# Substitutions in a minibinder against propionate 3-nitronate monooxygenase

Target, propionate 3-nitronate monooxygenase from Alphaproteobacteria: MIDFGRCHLKPRLLDVLGADKPILSAPMAGAAGPDLVAAVCNSGGYGVIPLWGRPADQVISGINELRALTDGNFSVNLNLSFPYTEQLEACIENGVHGVSLFWGMEPAAIARAKAGGLVVLASVGCAEEARIAADAGADVIVAQG

Starting minibinder: SPRLVEIVVTIRPDGTVTPSSDDPDVEVTVDENYETFVVLEIVKRDKDGNESTLFVILGKPASPEDTEFKLQILNN

Computed backbone of the complex, before any changes:
């Protein structure tokens, strides 16, 4: 059977994020708490909750607090210039939709998150970093022109 | 053997965005074009005919001139 009229068979960014609107909570604000991120998710946007720099048990607590406030998809923002391994494993074990990886280029972290079934957003500072992140399996590249 | 593909994205002062690729098996299109950023979709087809998709969220500079942004990816 051939379906000629269904453009939604082609994946779009919103399909990858599981969101209705191209509104992402501002991970660069650094102060976005569960209430603000939940409000973004509940309006149909894609939530990004900054939990970097916290021990894994606090990452887990943050995930659970956000889940109590929304059924929407969200990612946990991890700063790659801080120790992140325990936080990433906590994200994988708790089945968050994704991780948003900023301020560093760690292809092993991208590959591990993908192996754990997560959507990966990777911030890059140059064309070479985009290549590295893409090769490692990132779903979304975030860059500034 | 993998090929290095250069993608060039031209952002005009009026906010219009023109992507280009130097590999015919790598197609770059504008998914959504917003005031402060643009979403690009990159679809690459390897030599076996398999397709894969990568999205780019690209922030727009404030500039009175055309701006070029360059990315690199591998195909195959």
């Amino acid at each position: 059977m051939i379906d000629f009229g269904r453009c939604h068979l082609k994946p779009r960014l919103l399909d990858v994020l599981g969101a209705d609107k191209p509104i992402l909570s501002a991970p660069m604000a650094g102060a976005a708490g569960p209430d603000l991120v939940a409000a973004v998710c509940n309006s149909g946007g894609y939530g990004v909750i900054p939990l970097w720099g916290r021990p894994a048990d606090q990452v887990i607590s943050g995930i659970n607090e956000l889940r109590a406030l929304t059924d929407g998809n969200f990612s946990v923002n991890l700063n790659l210039s801080f120790p992140y391994t325990e936080q990433l494993e906590a994200c994988i074990e708790n089945g968050v939709h994704g991780v948003s990886l900023f301020w560093g280029m760690e292809p092993a972290a991208i590959a591990r998150a993908k192996a754990g079934g997560l959507v990966v957003l990777a911030s890059v500072g140059c064309a070479e970093e985009a290549r590295i992140a893409a090769d490692a399996g990132a779903d979304v590249i975030v860059a500034q022109g | 053997s993998p090929r290095l593909v250069e993608i060039v994205v031209t952002i005009r002062p009026d906010g219009t965005v023109t992507p280009s690729s130097d590999d015919p098996d790598v197609e770059v299109t504008v998914d959504e074009n917003y005031e402060t950023f643009v979403v690009l979709e990159i679809v690459k087809r390897d030599k076996d005919g398999n397709e894969s998709t990568l999205f780019v969220i690209l922030g727009k500079p404030a500039s009175p001139e055309d701006t070029e942004f360059k990315l690199q990816i591998l195909n195959n």

Nothing was measured in a lab: every structure was predicted, and every effect was judged from the computed interface.

## Strands 3 to 5

Design 1, carrying E41N and F55R, was predicted to bind far worse than the starting binder, which served as the first template. The variant could not be placed reliably on the target. Binder Phe55 had rested against target Arg12, Leu13, Val16 and Val140, with backbone hydrogen bonds to Asp139 and Ile141, while binder Glu41 only grazed the surface. Putting a charge into that largely nonpolar patch was the likelier cause, though the substitutions were not separated.

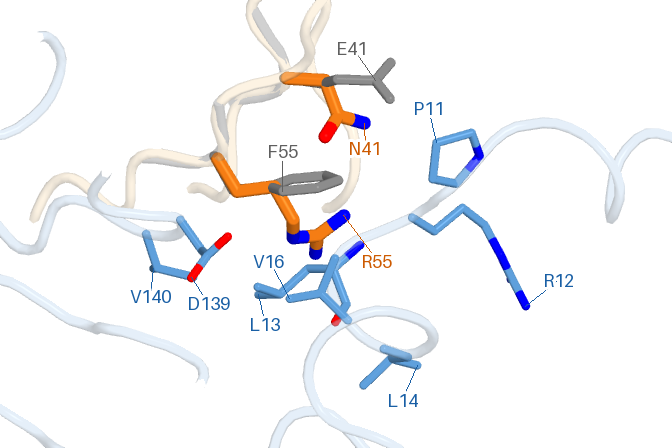
F55R and E41N overlaid on the template's pose, with old side chains gray, new ones orange and target residues, including Leu13, Val16 and Val140, blue. Dashes in these pictures mark polar contacts in a single prediction; the description keeps to bonds found in a majority of the models.

In design 2, D31E with L54Q, predicted binding was impaired. Binder Glu31 kept the hydrogen bond to the target's Leu13 backbone and added a salt bridge to Arg12. Binder Gln54 gave up packing on target Ile141 for hydrogen bonds to the Ala134 and Ala138 backbones, and binder Val56 also left Ile141. The new polar contacts may not have repaid the lost hydrophobic cover.

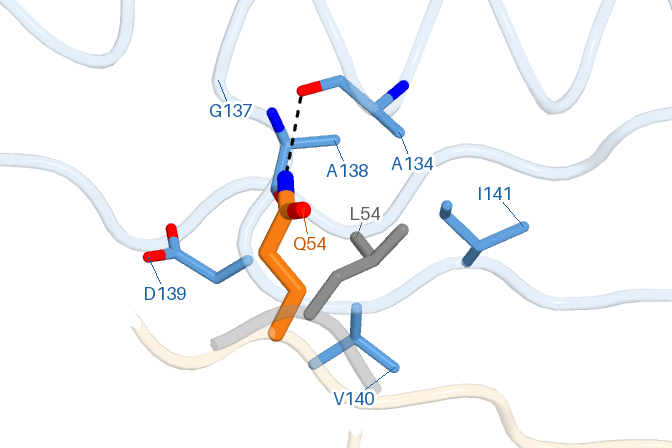
L54Q beside target Ala134, Ala138 and Ile141.

## Strand 6 and the contacts around target Arg12

Between the template and design 3, L71R, the template was by far the better predicted binder. Binder Leu71 had only brushed target Ala127 and Ala130, yet this substitution alone left no dependable bound arrangement. A long, charged side chain probably fitted poorly beside those small nonpolar residues.

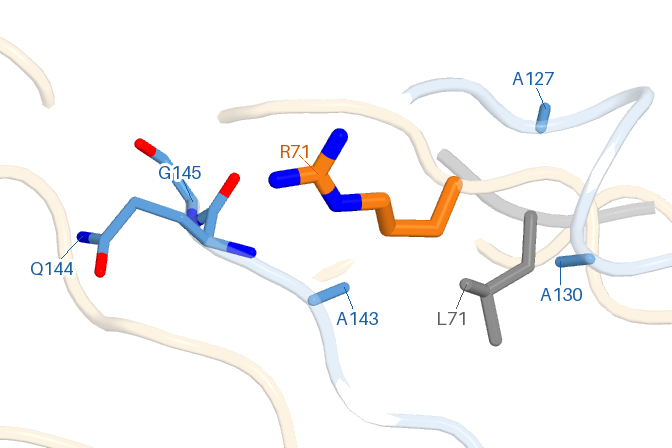
L71R overlaid on the template's pose, near target Ala127 and Ala130.

Design 4, carrying E27R and E41A, outperformed the template in predicted binding and replaced it. Binder position 27 had no lasting target contact before or after, and Ala41 lost the glutamate's faint contact with target Lys10 and Pro11. Binder Thr53 and Phe55, however, now packed against target Pro11. Trimming residue 41 may have let them settle closer, but neither substitution could be credited alone.

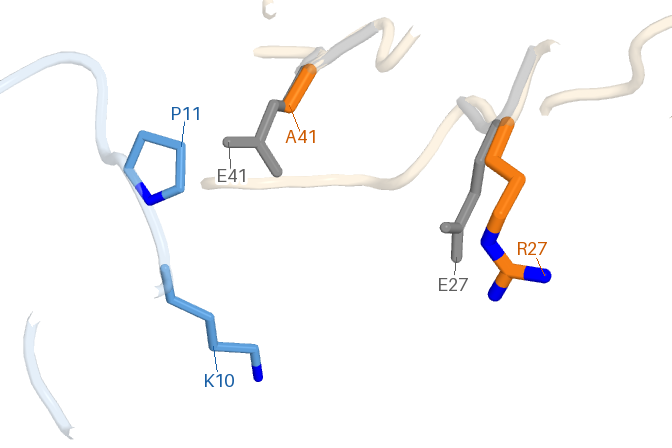
E41A and E27R, with target Lys10 and Pro11.

For design 5, E32D with L71I, modelled binding was weaker. Binder Glu32 had formed a salt bridge with target Arg12, which the shorter aspartate apparently could not reach. Binder Ile71 touched target Ala127 more lightly than leucine had. On binder strand 5 and the following loop, Leu58 lost its packing on target Ala143, and Gly59 and Pro61 lost contacts with target Gly145. Either substitution could have contributed.

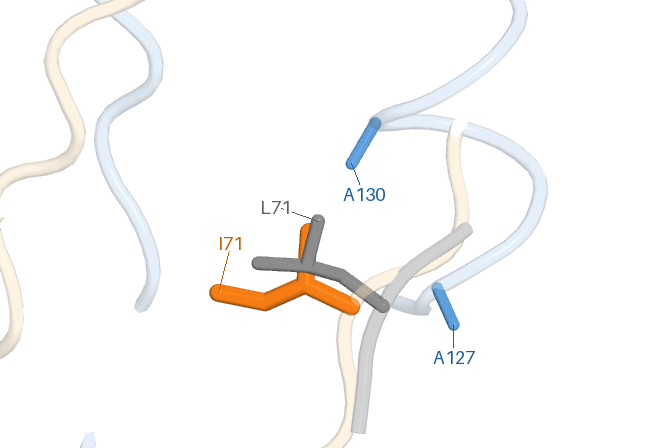
L71I beside target Ala127 and Ala130.

Of the template and design 6, D31F with L71V, the prediction favored the template by a wide margin. No trustworthy complex emerged. Binder Asp31 had lain against target Arg12 and hydrogen-bonded to the Leu13 backbone, a bond that a phenyl ring cannot make. Valine also shortened the side chain that had met target Ala127, so the cause remained ambiguous.

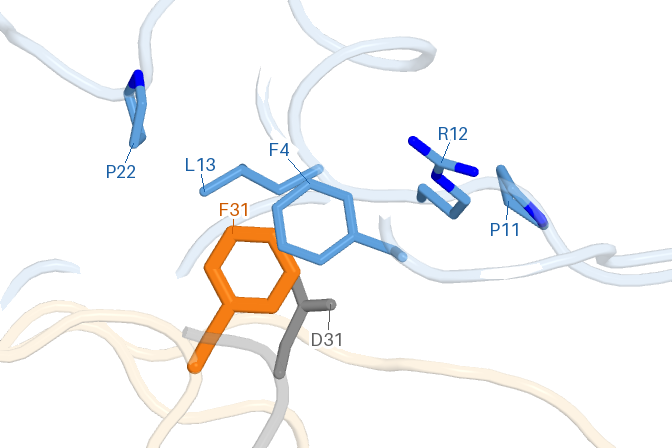
D31F among target Phe4, Pro11, Arg12, Leu13 and Pro22.

## Around target Pro22 and Arg131

Design 7, carrying Y34L and F37L, underperformed the template in predicted binding. Binder Leu34 still lay against target Pro22, but Leu37 lost the phenylalanine's light contact with it. Aromatic rings often stack well on proline, which might explain the decline despite a new salt bridge from binder Asp31 to target Arg12.

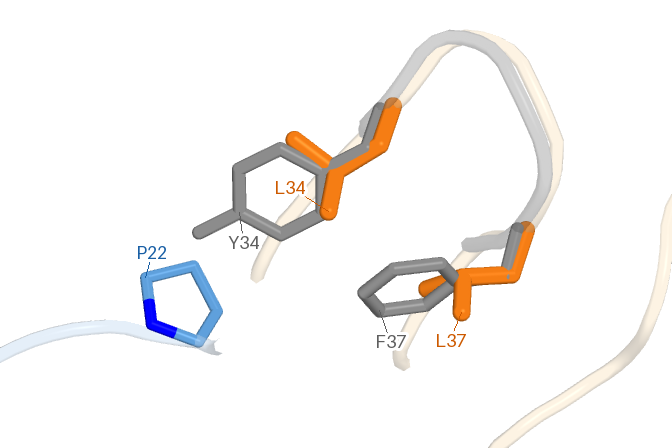
Y34L and F37L around target Pro22.

With L74D, design 8, computed binding improved, and this became the template. Like the leucine, binder Asp74 packed against target Arg131 and Asp135, but it added a salt bridge to Arg131. Binder Gln72 also gained packing on that arginine. These gains appeared to outweigh the cost of placing a negative charge near target Asp135.

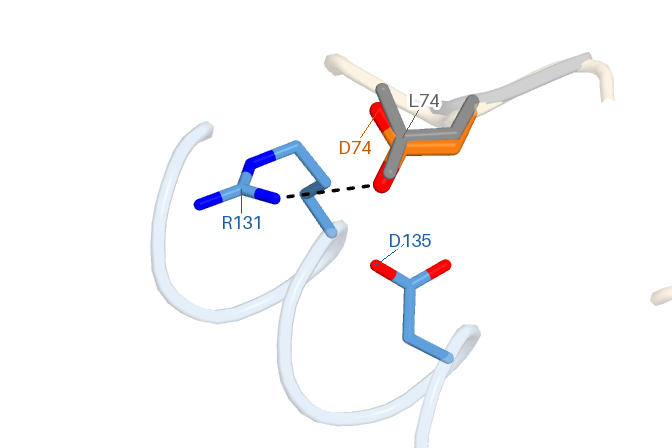
L74D beside target Arg131 and Asp135.

## The target's Lys10 to Leu13 stretch

Between the template and design 9, D31E with F55A, the template was expected to bind far better. Binder Ala55 still met target Leu13 and bonded to the Ile141 backbone, but lost the packing on Pro11, Arg12, Val16 and Val140 and the backbone bond to Asp139. Binder Glu31 traded its hydrogen bond to target Leu13 for contact with Pro11, and binder Gly59 and Pro61 lost their hold on target Gly145. As in design 1, losing the ring was the probable, though not isolated, cause.

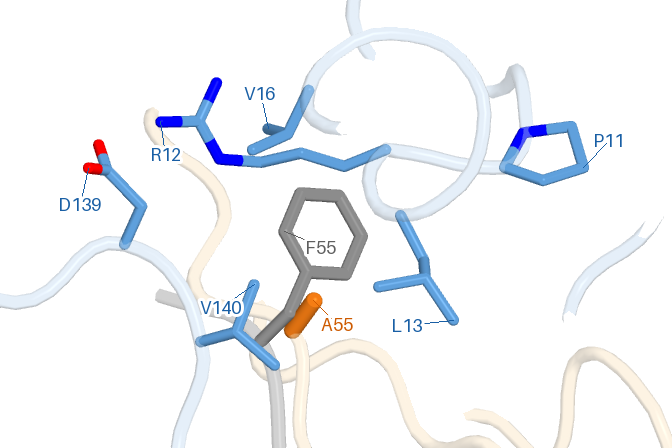
F55A facing target Pro11, Arg12, Leu13, Val16 and Val140.

Design 10, carrying D31E and L71I, roughly matched the template in predicted binding and was not kept. Binder Glu31 lost the bond to target Leu13 and merely skimmed Lys10, while binder Ile71 stayed as loosely against target Ala127 and Ala130 as leucine had. Both conservative changes seemed tolerable here, which tentatively pointed to E32D as the liability in design 5.

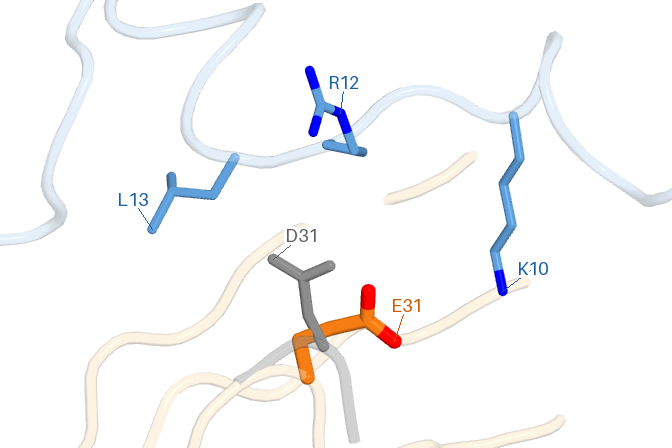
D31E near target Lys10, Arg12 and Leu13.

For design 11, D31E with F37L, modelled binding was essentially unchanged, and the template stayed. This time binder Glu31 exchanged the bond to target Leu13 for a salt bridge with Lys10, while binder residue 37 lost its packing on target Pro22. Binder Gly59 and Lys60 gained backbone hydrogen bonds to target Gln144, so gains and losses may have cancelled. The result also cast suspicion on L54Q in design 2 and Y34L in design 7, although the templates differed.

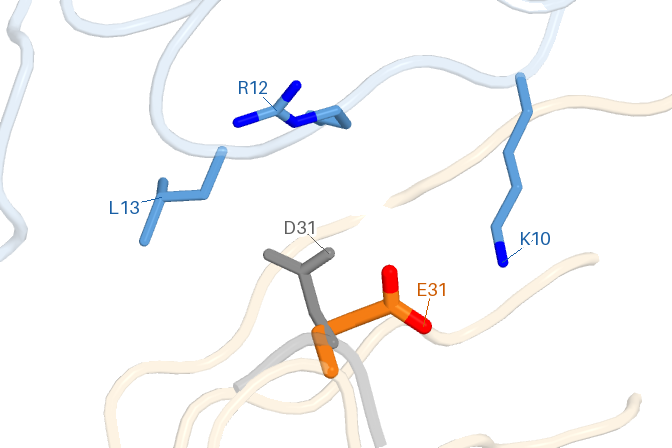
D31E with target Lys10, Arg12 and Leu13 alongside.

## The target's Ala127 to Asp135 helix and neighboring strand

Of the template and design 12, F69M with L71I, the template was much the stronger predicted binder. Binder Met69 kept the phenylalanine's contact with target Gly145, and binder Ile71 still grazed target Ala127. Binder Pro61 and Gln72 lost their packing on target Gly145 and Arg131, respectively. Because L71I had been tolerated in design 10, swapping a rigid ring for flexible methionine was the likelier problem, though the contacts hardly explained so large a drop.

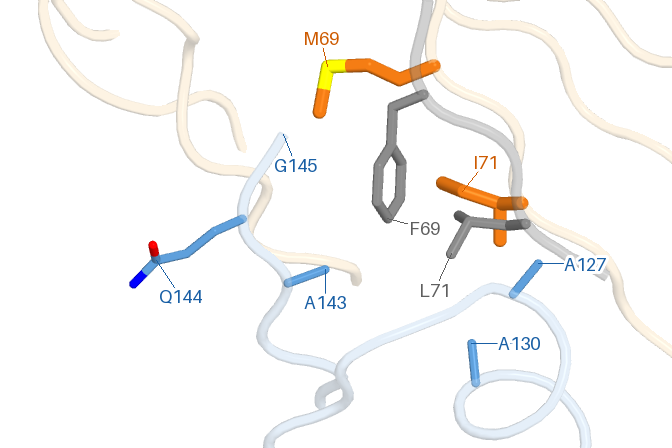
F69M and L71I near target Ala127, Ala130 and Ala143 to Gly145.

Design 13, carrying L4W, fell below the template in predicted binding. Binder Trp4 rested on target Arg131 as leucine had, and binder Leu54 and Gly59 even gained contacts with target Ala134 and Gln144. The contacts did not account for the loss; the bulky indole may have been hard to accommodate.

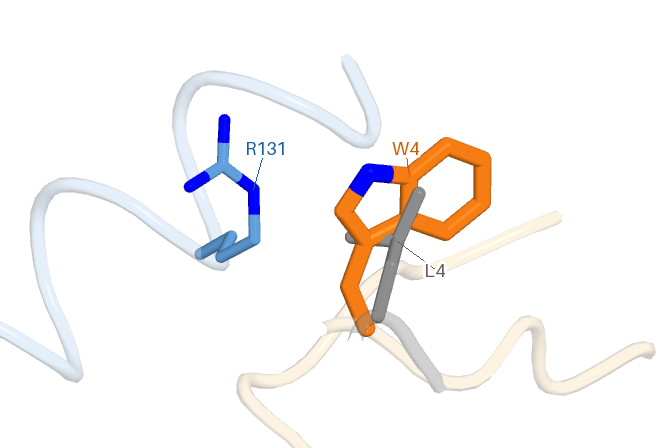
L4W beside target Arg131.

In design 14, K44R with E51L, predicted binding improved, and both substitutions entered the template. Binder Arg44 just reached target Ala134, where lysine had made no persistent contact, and binder Leu54 gained packing on the same alanine. Binder position 51 had no stable target contact in either form. The benefit may have been indirect, through closer seating against the helix, and could not be assigned to either substitution.

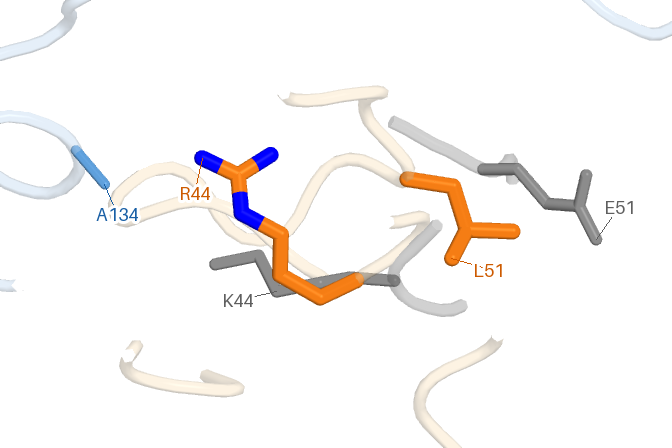
K44R and E51L, with target Ala134.

Between the template and design 15, K70R, the better predicted binder was the template. Lysine and arginine alike made only glancing contact with target Ala127. Binder Leu54 lost its packing on target Ala134, although new contacts formed with target Phe4 and Gln144. Nothing at the substituted position clearly explained the result.

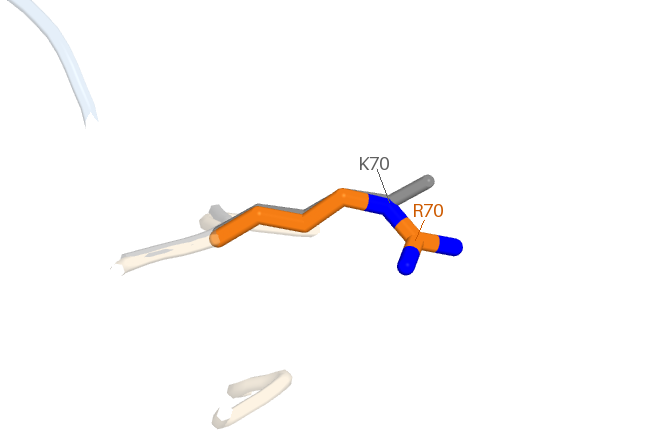
K70R, with no target residue close enough to be drawn.

Design 16, carrying K47R and L58S, was predicted to bind far worse than the template. Its position on the target could not be established. Binder Lys47 had scarcely met target Asp135, and arginine preserved its charge, whereas binder Leu58 had covered target Ala143 and Gln144. A small, polar serine probably removed support from the strand pairing, though it was not tested alone.

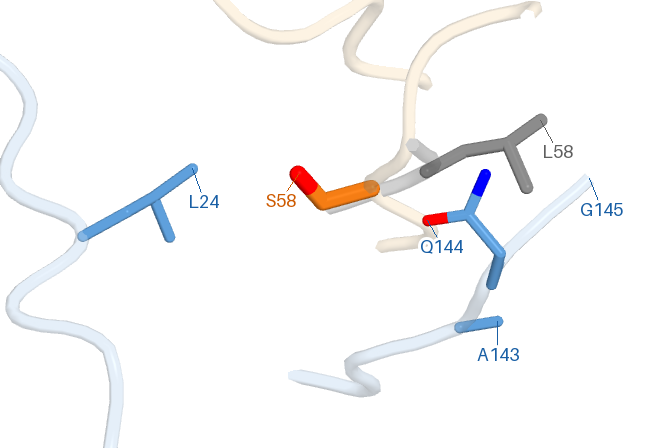
L58S overlaid on the template's pose, near target Leu24, Ala143, Gln144 and Gly145.

## The whole interface

Design 14 was the best overall, carrying E27R, E41A, K44R, E51L and L74D. It had a confidently modelled interface and was predicted to bind far better than the starting binder.

Final sequence: SPRLVEIVVTIRPDGTVTPSSDDPDVRVTVDENYETFVVLAIVRRDKDGNLSTLFVILGKPASPEDTEFKLQIDNN

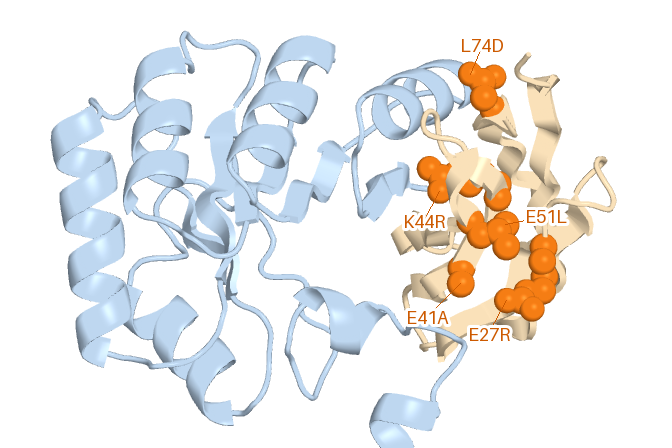
The final complex, with the target pale blue, the binder pale orange and side chains that differ from the start as orange spheres.

The predictions favored a binder whose strand 5 paired with the target's Asp139 to Gly145 stretch through the backbones of binder Phe55, Ile57 and Gly59. Nonpolar side chains covered that pairing: an aromatic ring at binder position 55 against target Leu13, Val16 and Val140, and aliphatic residues at binder positions 54, 56, 57 and 58.

Around this core, they favored rings at binder positions 34 and 69, leucine or isoleucine at 71, and acidic residues facing the target's basic ones. Binder Glu32 paired with target Arg12, binder Asp74 paired with target Arg131, and either acid was tolerated at binder position 31. L74D was the only gain traced to a single substitution.

They disfavored arginine at binder positions 70 and 71 and tryptophan at 4. On the less direct evidence of paired substitutions, they also argued against charging or shrinking Phe55, making Leu54 or Leu58 polar, shortening Glu32, and placing a ring at position 31.